# Mutating a minibinder against a YceI family protein

The target is a YceI family protein from Bacteroidota.

Target sequence: MNTLRVIFFSLMGIVLFHTTTYAQDKYICKTGHVYFISKTDIIDIDADNYNLASILNTKNGEVIFMIPMRGFKFKLPLAEEHFNENYIESEKYPQAKFKGKFINFDKIDFSKDGQQYVEVEGEMSIHGQTKKIKEAGIIEIRKGEIHAKSILKIALQDYGIKIPNLVINKVADIIDVKIDLKYEPFTK

Starting minibinder: MSDMSLAEKWAVVIMLSKGNAYDVSPEIRRLLERMDELDPNDPAEEEEFERLYDEVEAARRAQR

Backbone model:
Amino acid sequence: MNTLRVIFFSLMGIVLFHTTTYAQDKYICKTGHVYFISKTDIIDIDADNYNLASILNTKNGEVIFMIPMRGFKFKLPLAEEHFNENYIESEKYPQAKFKGKFINFDKIDFSKDGQQYVEVEGEMSIHGQTKKIKEAGIIEIRKGEIHAKSILKIALQDYGIKIPNLVINKVADIIDVKIDLKYEPFTK
Amino acid sequence: MSDMSLAEKWAVVIMLSKGNAYDVSPEIRRLLERMDELDPNDPAEEEEFERLYDEVEAARRAQR
């Protein structure tokens, strides 16, 4: 009889300890910038996308972004058409997705203004293929806003992306993708 | 099929609302507008968000 009552008090204490406060440390980026340049023997071909959507959770270190593939804009309309129709197949695979976490989360102080080193690890999905990646970056915290920058190395063959040999050689199959995200508190 | 988190679903909604207007039917656009009125930090609104999200995905599949 006394053992049962002790268990009830312990369960009550555990419940109080496990009460979760509603999180308000979510950050949003609606217009994240993605830039890449593809170097060829003839010309450099570059593209910008300003439609990266991202959510950052500073309580658990989760990072998610979605990139609409038709948001990439090229100076050459034919290059843009080939990107969407032949290389990425944007109708069939309309977005790229990253889902990951800060692996150095314990060393990040989101209340401290200034620059901090970050590392993220997670799954990148492009062109219907998913690859685990780890990348480094920098965040700058200022007045409750977070500005994140990183350069991702994307090996096209990992995602089944085939570009004619005349455009990119053996070494150019790895593309540097620059990410520039300005986060603000996710409220409303 | 996929067990997407709430945060993943919000990221899709944000992406579809601005950066992908070309691929959004009038039905999906109206659903996104209703979702834009929801508070992402209010747990009481999560069930409504999830139901609207399922309608968006069903409509997207029907367009294929």

All structures and outcomes here come from computational prediction, and none has been tested experimentally.

## I14Y/A21L

In the binder's first helix, I14 rests against target I28, K30, A53 and I55, while the loop residue A21 has no lasting contact. With both mutated, the binder is predicted to bind more weakly than the starting design.

L21 reaches target N51, P68 and G71. Y14 picks up target F186 but leaves A53 and I55, so the ring may fit this nonpolar patch less well than isoleucine.

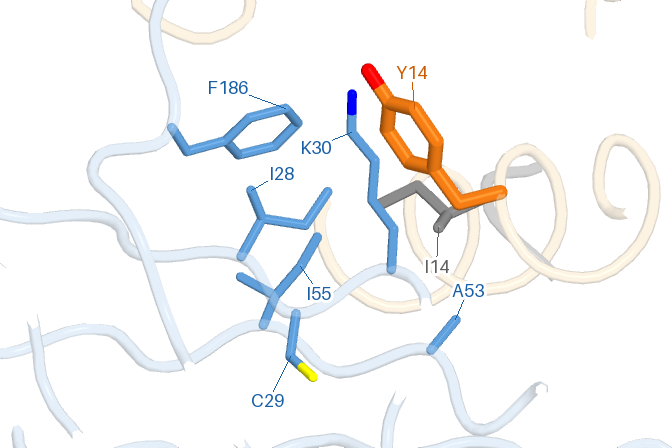
I14Y near target I28, K30, A53, I55 and F186, with the old side chain gray, the new one orange and target residues blue. Throughout, dashed lines are the polar contacts of just the one model drawn; a bond that most other predictions lack is treated as absent in the text.

## A7M/A21L

A7, in the first helix, only grazes target I55, E62 and I64; its mutation is paired with A21L. Computed binding stays about level with the starting design.

M7 lies against all three residues and N57, and L21 repeats its contacts. Added contact evidently need not help. The comparison also casts suspicion on I14Y in the previous variant.

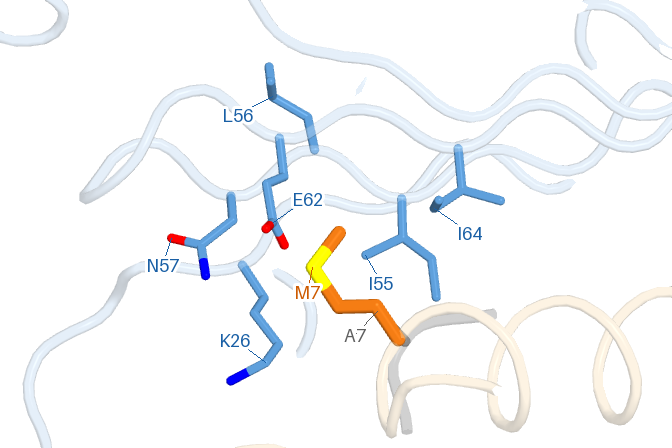
A7M beside target I55, N57, E62 and I64.

## D3S/N20L

Neither D3, early in the first helix, nor the loop residue N20 touches the target consistently. This variant scores above the starting design in predicted binding and becomes the best design so far.

L20 settles against target N51 and P68, whose ring suits a nonpolar partner. S3 makes no stable contact, but binder S5 now hydrogen-bonds to target E62. Covering the proline and removing a negative charge near E62 could both contribute.

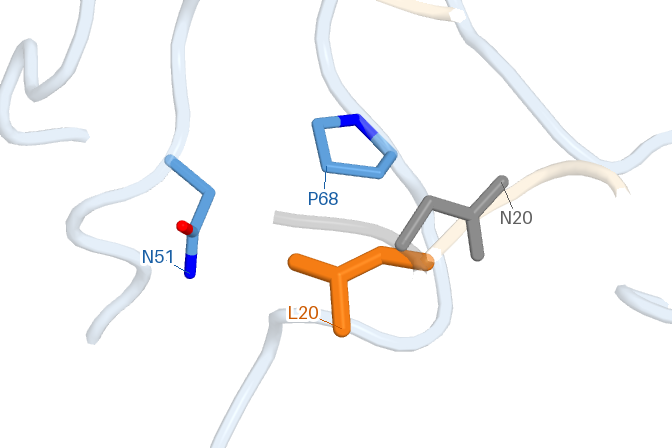
N20L with target N51 and P68.

## V12E/A21L

V12, in the first helix, touches target M66. A21 now contacts target P68 and P94, and its backbone hydrogen-bonds to R70. The predicted effect of mutating both is neutral, and neither is kept.

E12 hardly reaches M66, while L21 retains the prolines without the hydrogen bond. Binder E8 gains contact with M66, perhaps compensating.

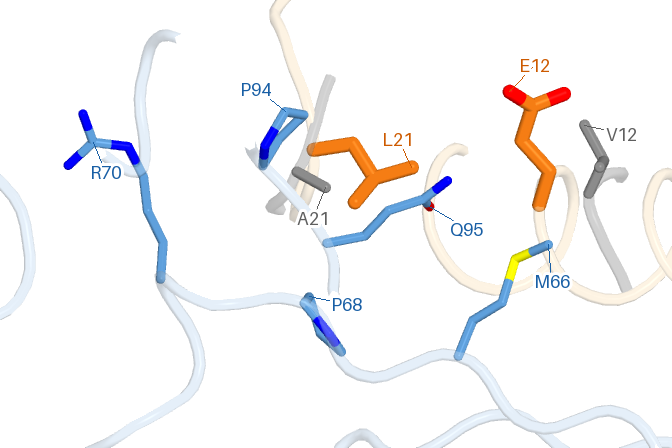
V12E and A21L among target M66, P68, R70 and P94.

## A7I/I14W

A7 sits against target I55, and I14 against I28, A53 and I55. Enlarging both sends computed binding sharply down.

I7 extends to target K26, E62, V63 and I64, while W14 trades I55 for K30. A branched side chain and a large ring may be too much for a helix lying so close to the target's strands.

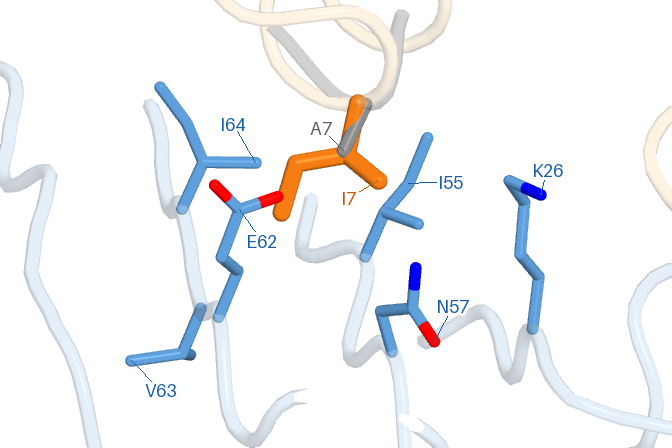
A7I facing target K26, I55, E62, V63 and I64.

## M15I/A21K

M15, in the first helix, lies across target M66, I67 and P68; A21 contacts P68, P94 and R70. The variant is predicted to bind more weakly than the best design so far.

I15 exchanges target I67 for A53. K21 touches only R70, without the backbone hydrogen bond. Either the lost reach of methionine or the meeting of two positive side chains could be responsible.

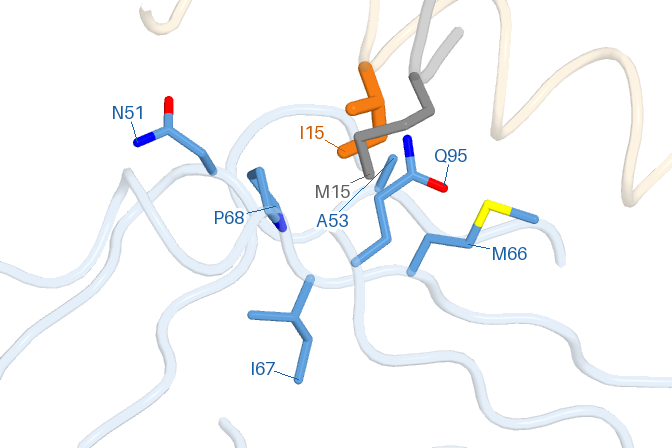
M15I near target A53, M66, I67 and P68.

## L38D/N41L

In a later binder loop, L38 brushes target K188 and N41 hydrogen-bonds to the backbone of F186. The predicted effect is strongly negative.

No reliable bound arrangement emerges. Leucine's side chain cannot make asparagine's hydrogen bond, and aspartate might disturb the loop, but these explanations are tentative.

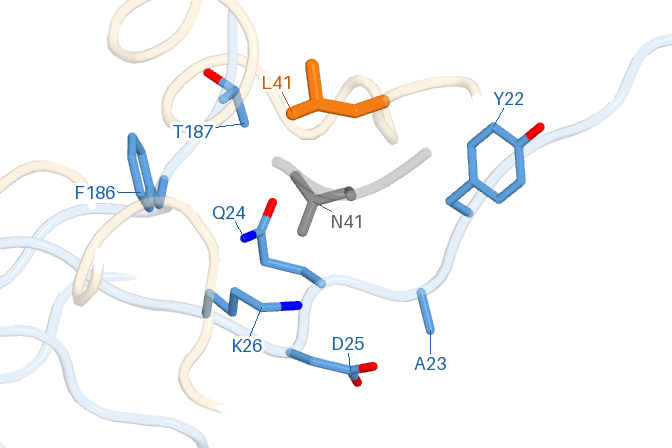
N41L near target K26, F186 and T187, with the variant overlaid on the earlier design's pose.

## Y22F/D36Q

The loop residue Y22 leans on target P94 and Q95, whereas D36, in the second helix, has no regular partner. This pair scores far below the best design so far in predicted binding.

F22 lies by target R70 and E91 instead, and Q36 just reaches K30. Losing the tyrosine hydroxyl may reposition the loop, though the contacts do not account for so large a drop.

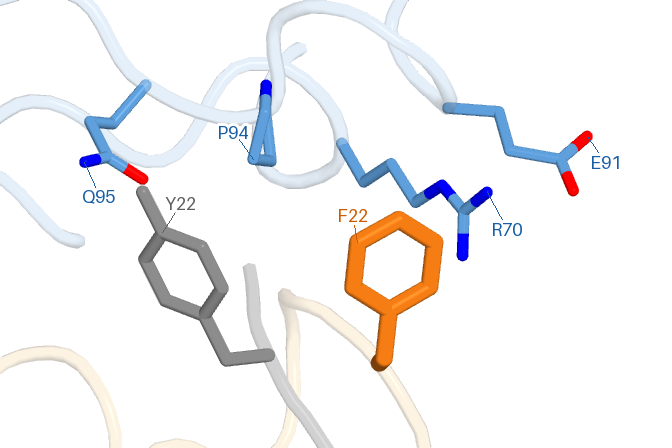
Y22F among target R70, E91, P94 and Q95.

## S5D/A11L

In the first helix, S5 hydrogen-bonds to target E62, and A11 touches I64 and M66. Computed binding goes up with these mutations, and both join D3S/N20L in the best design so far.

L11 spans target A53, S54, I55, I64, F65 and M66, apparently filling a largely hydrophobic space that alanine left open. D5 only skims target K99, but binder S3 now hydrogen-bonds to N60 and E62, and binder M4 meets E62. Leucine offers the simplest explanation, although the mutations are not tested separately.

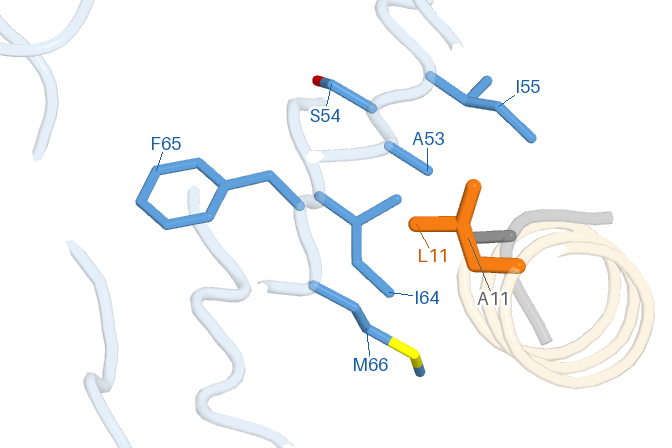
A11L against target A53, S54, I55, I64, F65 and M66.

## A7M/A21L with L11 present

Here A7 contacts target I55, and A21 only grazes R70. The variant is predicted to bind about as tightly as the best design so far and is not retained.

M7 adds target K26, E62 and I64, and L21 finds P94 and Q95. Binder S3 loses its hydrogen bond to target N60, so gains and losses may cancel.

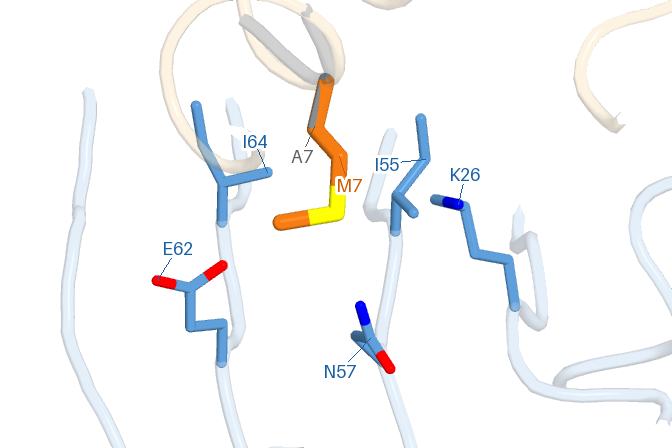
A7M alongside target K26, I55, E62 and I64.

## A7M/I14Y

A7 again starts against target I55, with I14 on I28 and K30. Computed binding goes down.

M7 spreads over much the same surface as before. Y14 swaps target I28 for A53, and binder K18 loses hydrogen bonds to target K30 and N51. Since A7M appears in two neutral variants, tyrosine is the likelier cause; every aromatic substitution at position 14 has accompanied a predicted loss.

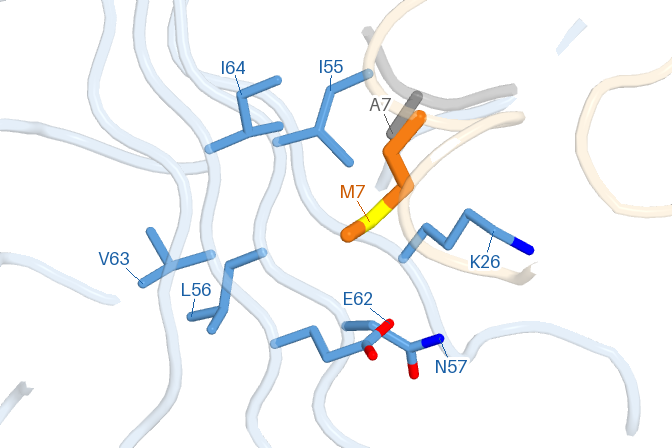
A7M near target K26, I55, N57, E62 and I64.

## E8V/L11Y

E8, in the first helix, touches target I64 and forms salt bridges with K97 and K99. L11 occupies the patch around target I55, I64 and M66. With both replaced, the binder is predicted to bind far more weakly.

The complex has no dependable predicted structure. Valine cannot pair with the lysines, and tyrosine may overfill leucine's space.

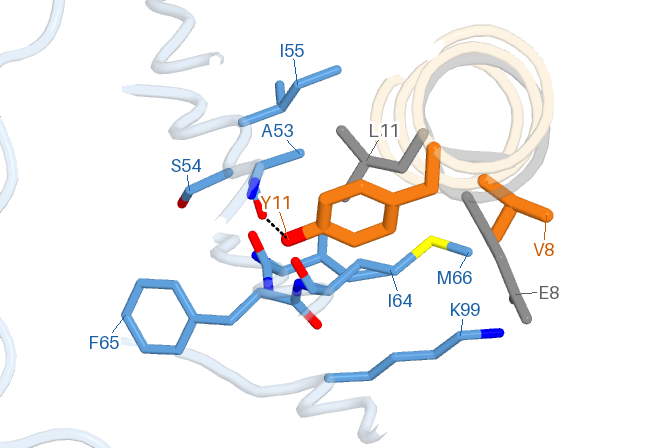
E8V and L11Y by target A53, I55, I64, M66 and K99.

## E8R/L20R

E8 pairs with target K97 and K99, while L20 covers N51 and P68. Introducing two arginines has a large negative predicted effect.

The binder's placement is uncertain. R8 would presumably repel the lysines, and R20 would bring charge to a site that accommodates a nonpolar side chain.

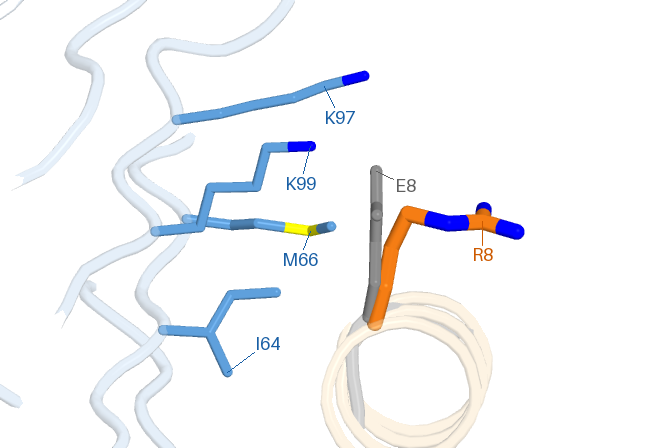
E8R with target I64, K97 and K99.

## S3M/L20F

S3 hydrogen-bonds to target N60 and E62, and L20 contacts N51 and P68. Computed binding is essentially unchanged, so S3 and L20 stay.

M3 gives up those hydrogen bonds and touches target K26. F20 keeps leucine's partners and adds R70 and G71. Position 20 seems to have room for a phenyl ring, whose wider contact might offset the lost bonds.

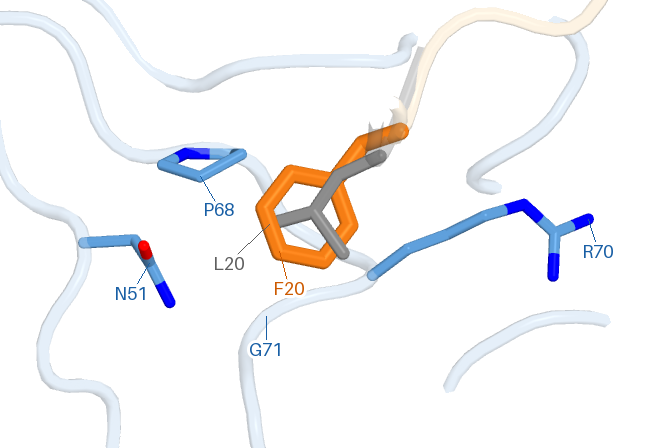
L20F beside target N51, P68, R70 and G71.

## L20K/N41W

L20 rests on target N51 and P68, and N41 bonds to the F186 backbone. In predicted binding, the variant scores well below the best design so far, a large loss.

K20 makes no lasting contact. W41 meets target K26, I55 and F186 without the hydrogen bond, and binder P40 leaves F186. Both loops probably lose a useful attachment.

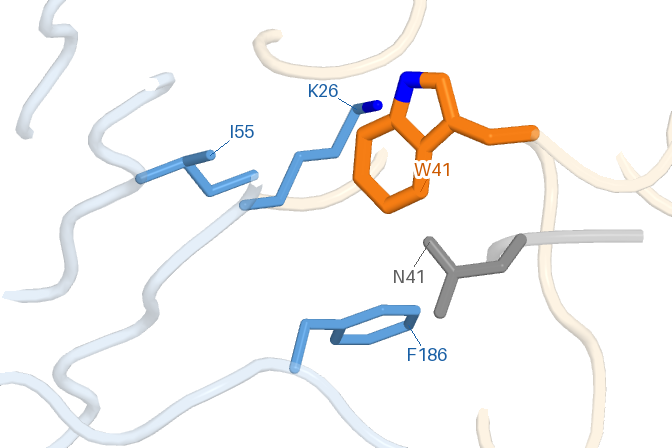
N41W near target K26, I55 and F186, with the old binder overlaid on the new pose.

## E8P/Y22F

E8 contacts target I64, K97 and K99, while Y22 now lies against E91. Computed binding falls steeply when both change.

P8 keeps only I64, and F22 scarcely touches target R70. Proline removes the salt bridges and may distort the helix. Y22F also appeared in an earlier large loss, so it may share the blame.

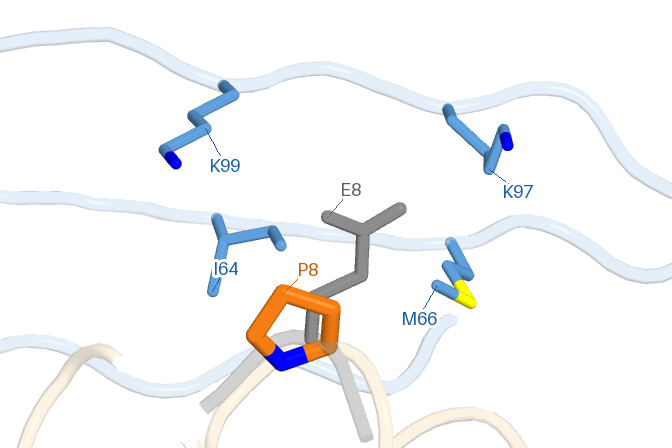
E8P facing target I64, K97 and K99.

## M4K/L11M

M4, near the start of the first helix, lies on target E62, I64 and K99; L11 covers the patch around I55, I64 and M66. The variant is predicted to bind much more weakly.

M11 retains all of leucine's partners, but K4 loses contact and binder S3 loses its hydrogen bonds. Lysine may be repelled by target K99, although methionine could also fit position 11 less snugly.

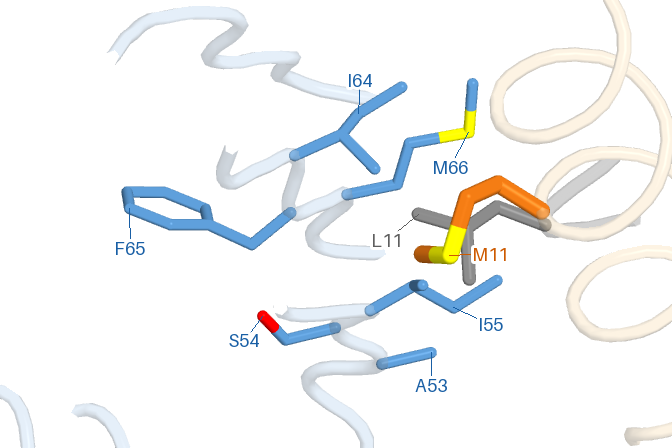
L11M against target A53, I55, I64, F65 and M66.

## L11F/L20W

L11 contacts the target strands bearing I55 and M66, and L20 contacts N51 and P68. The predicted effect of these aromatic replacements is strongly negative.

No convincing complex is predicted. As with L11Y, a ring may crowd position 11, but W20 could also be too large.

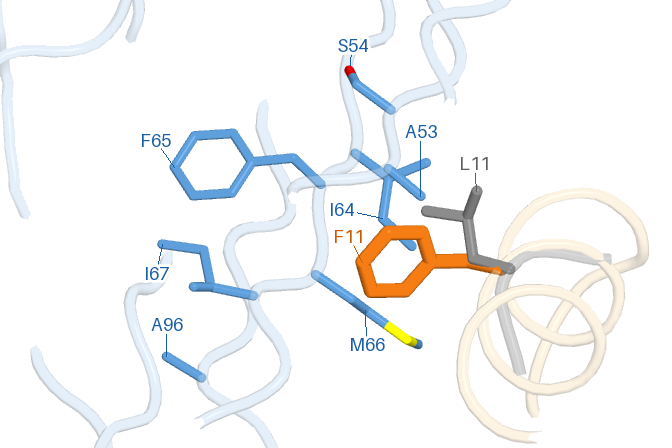
L11F among target A53, I64, F65 and M66, with the variant overlaid on the earlier design's pose.

## The final design

The best design overall carries D3S/S5D/A11L/N20L. It is predicted to bind far more tightly than the starting design, with a confidently modelled interface.

Final sequence: MSSMDLAEKWLVVIMLSKGLAYDVSPEIRRLLERMDELDPNDPAEEEEFERLYDEVEAARRAQR

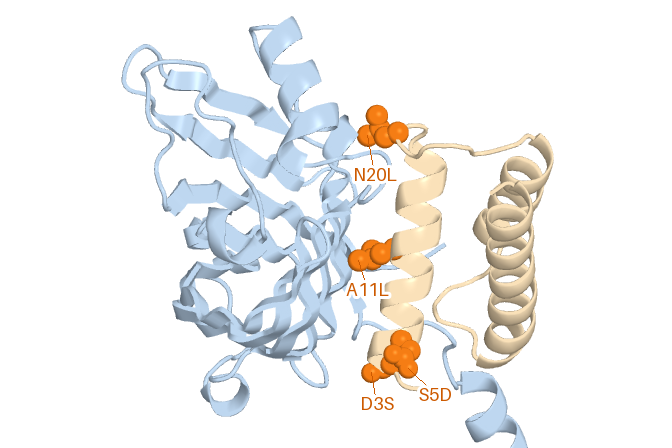
The final complex, with the target pale blue, the binder pale orange and side chains that differ from the start as orange spheres.

## What this target wants

Because mutations come in pairs, individual preferences are inferences. The predictions favor a helix with medium-sized nonpolar side chains against the target's strands: binder L11 on target A53, I55, I64 and M66, flanked by binder M4, I14 and M15. Beside this core, they favor a negative charge at binder position 8 for target K97 and K99.

In the binder's loops, the predictions favor leucine or phenylalanine at 20 over target P68, tyrosine at 22, and asparagine at 41 for the target's F186 backbone. Enlarging positions 7 and 21 brings no evident gain. They argue against aromatic rings at 11 and 14, positive charges at 4, 8 and 20, and giving up the salt bridges at 8 or the hydrogen bond at 41.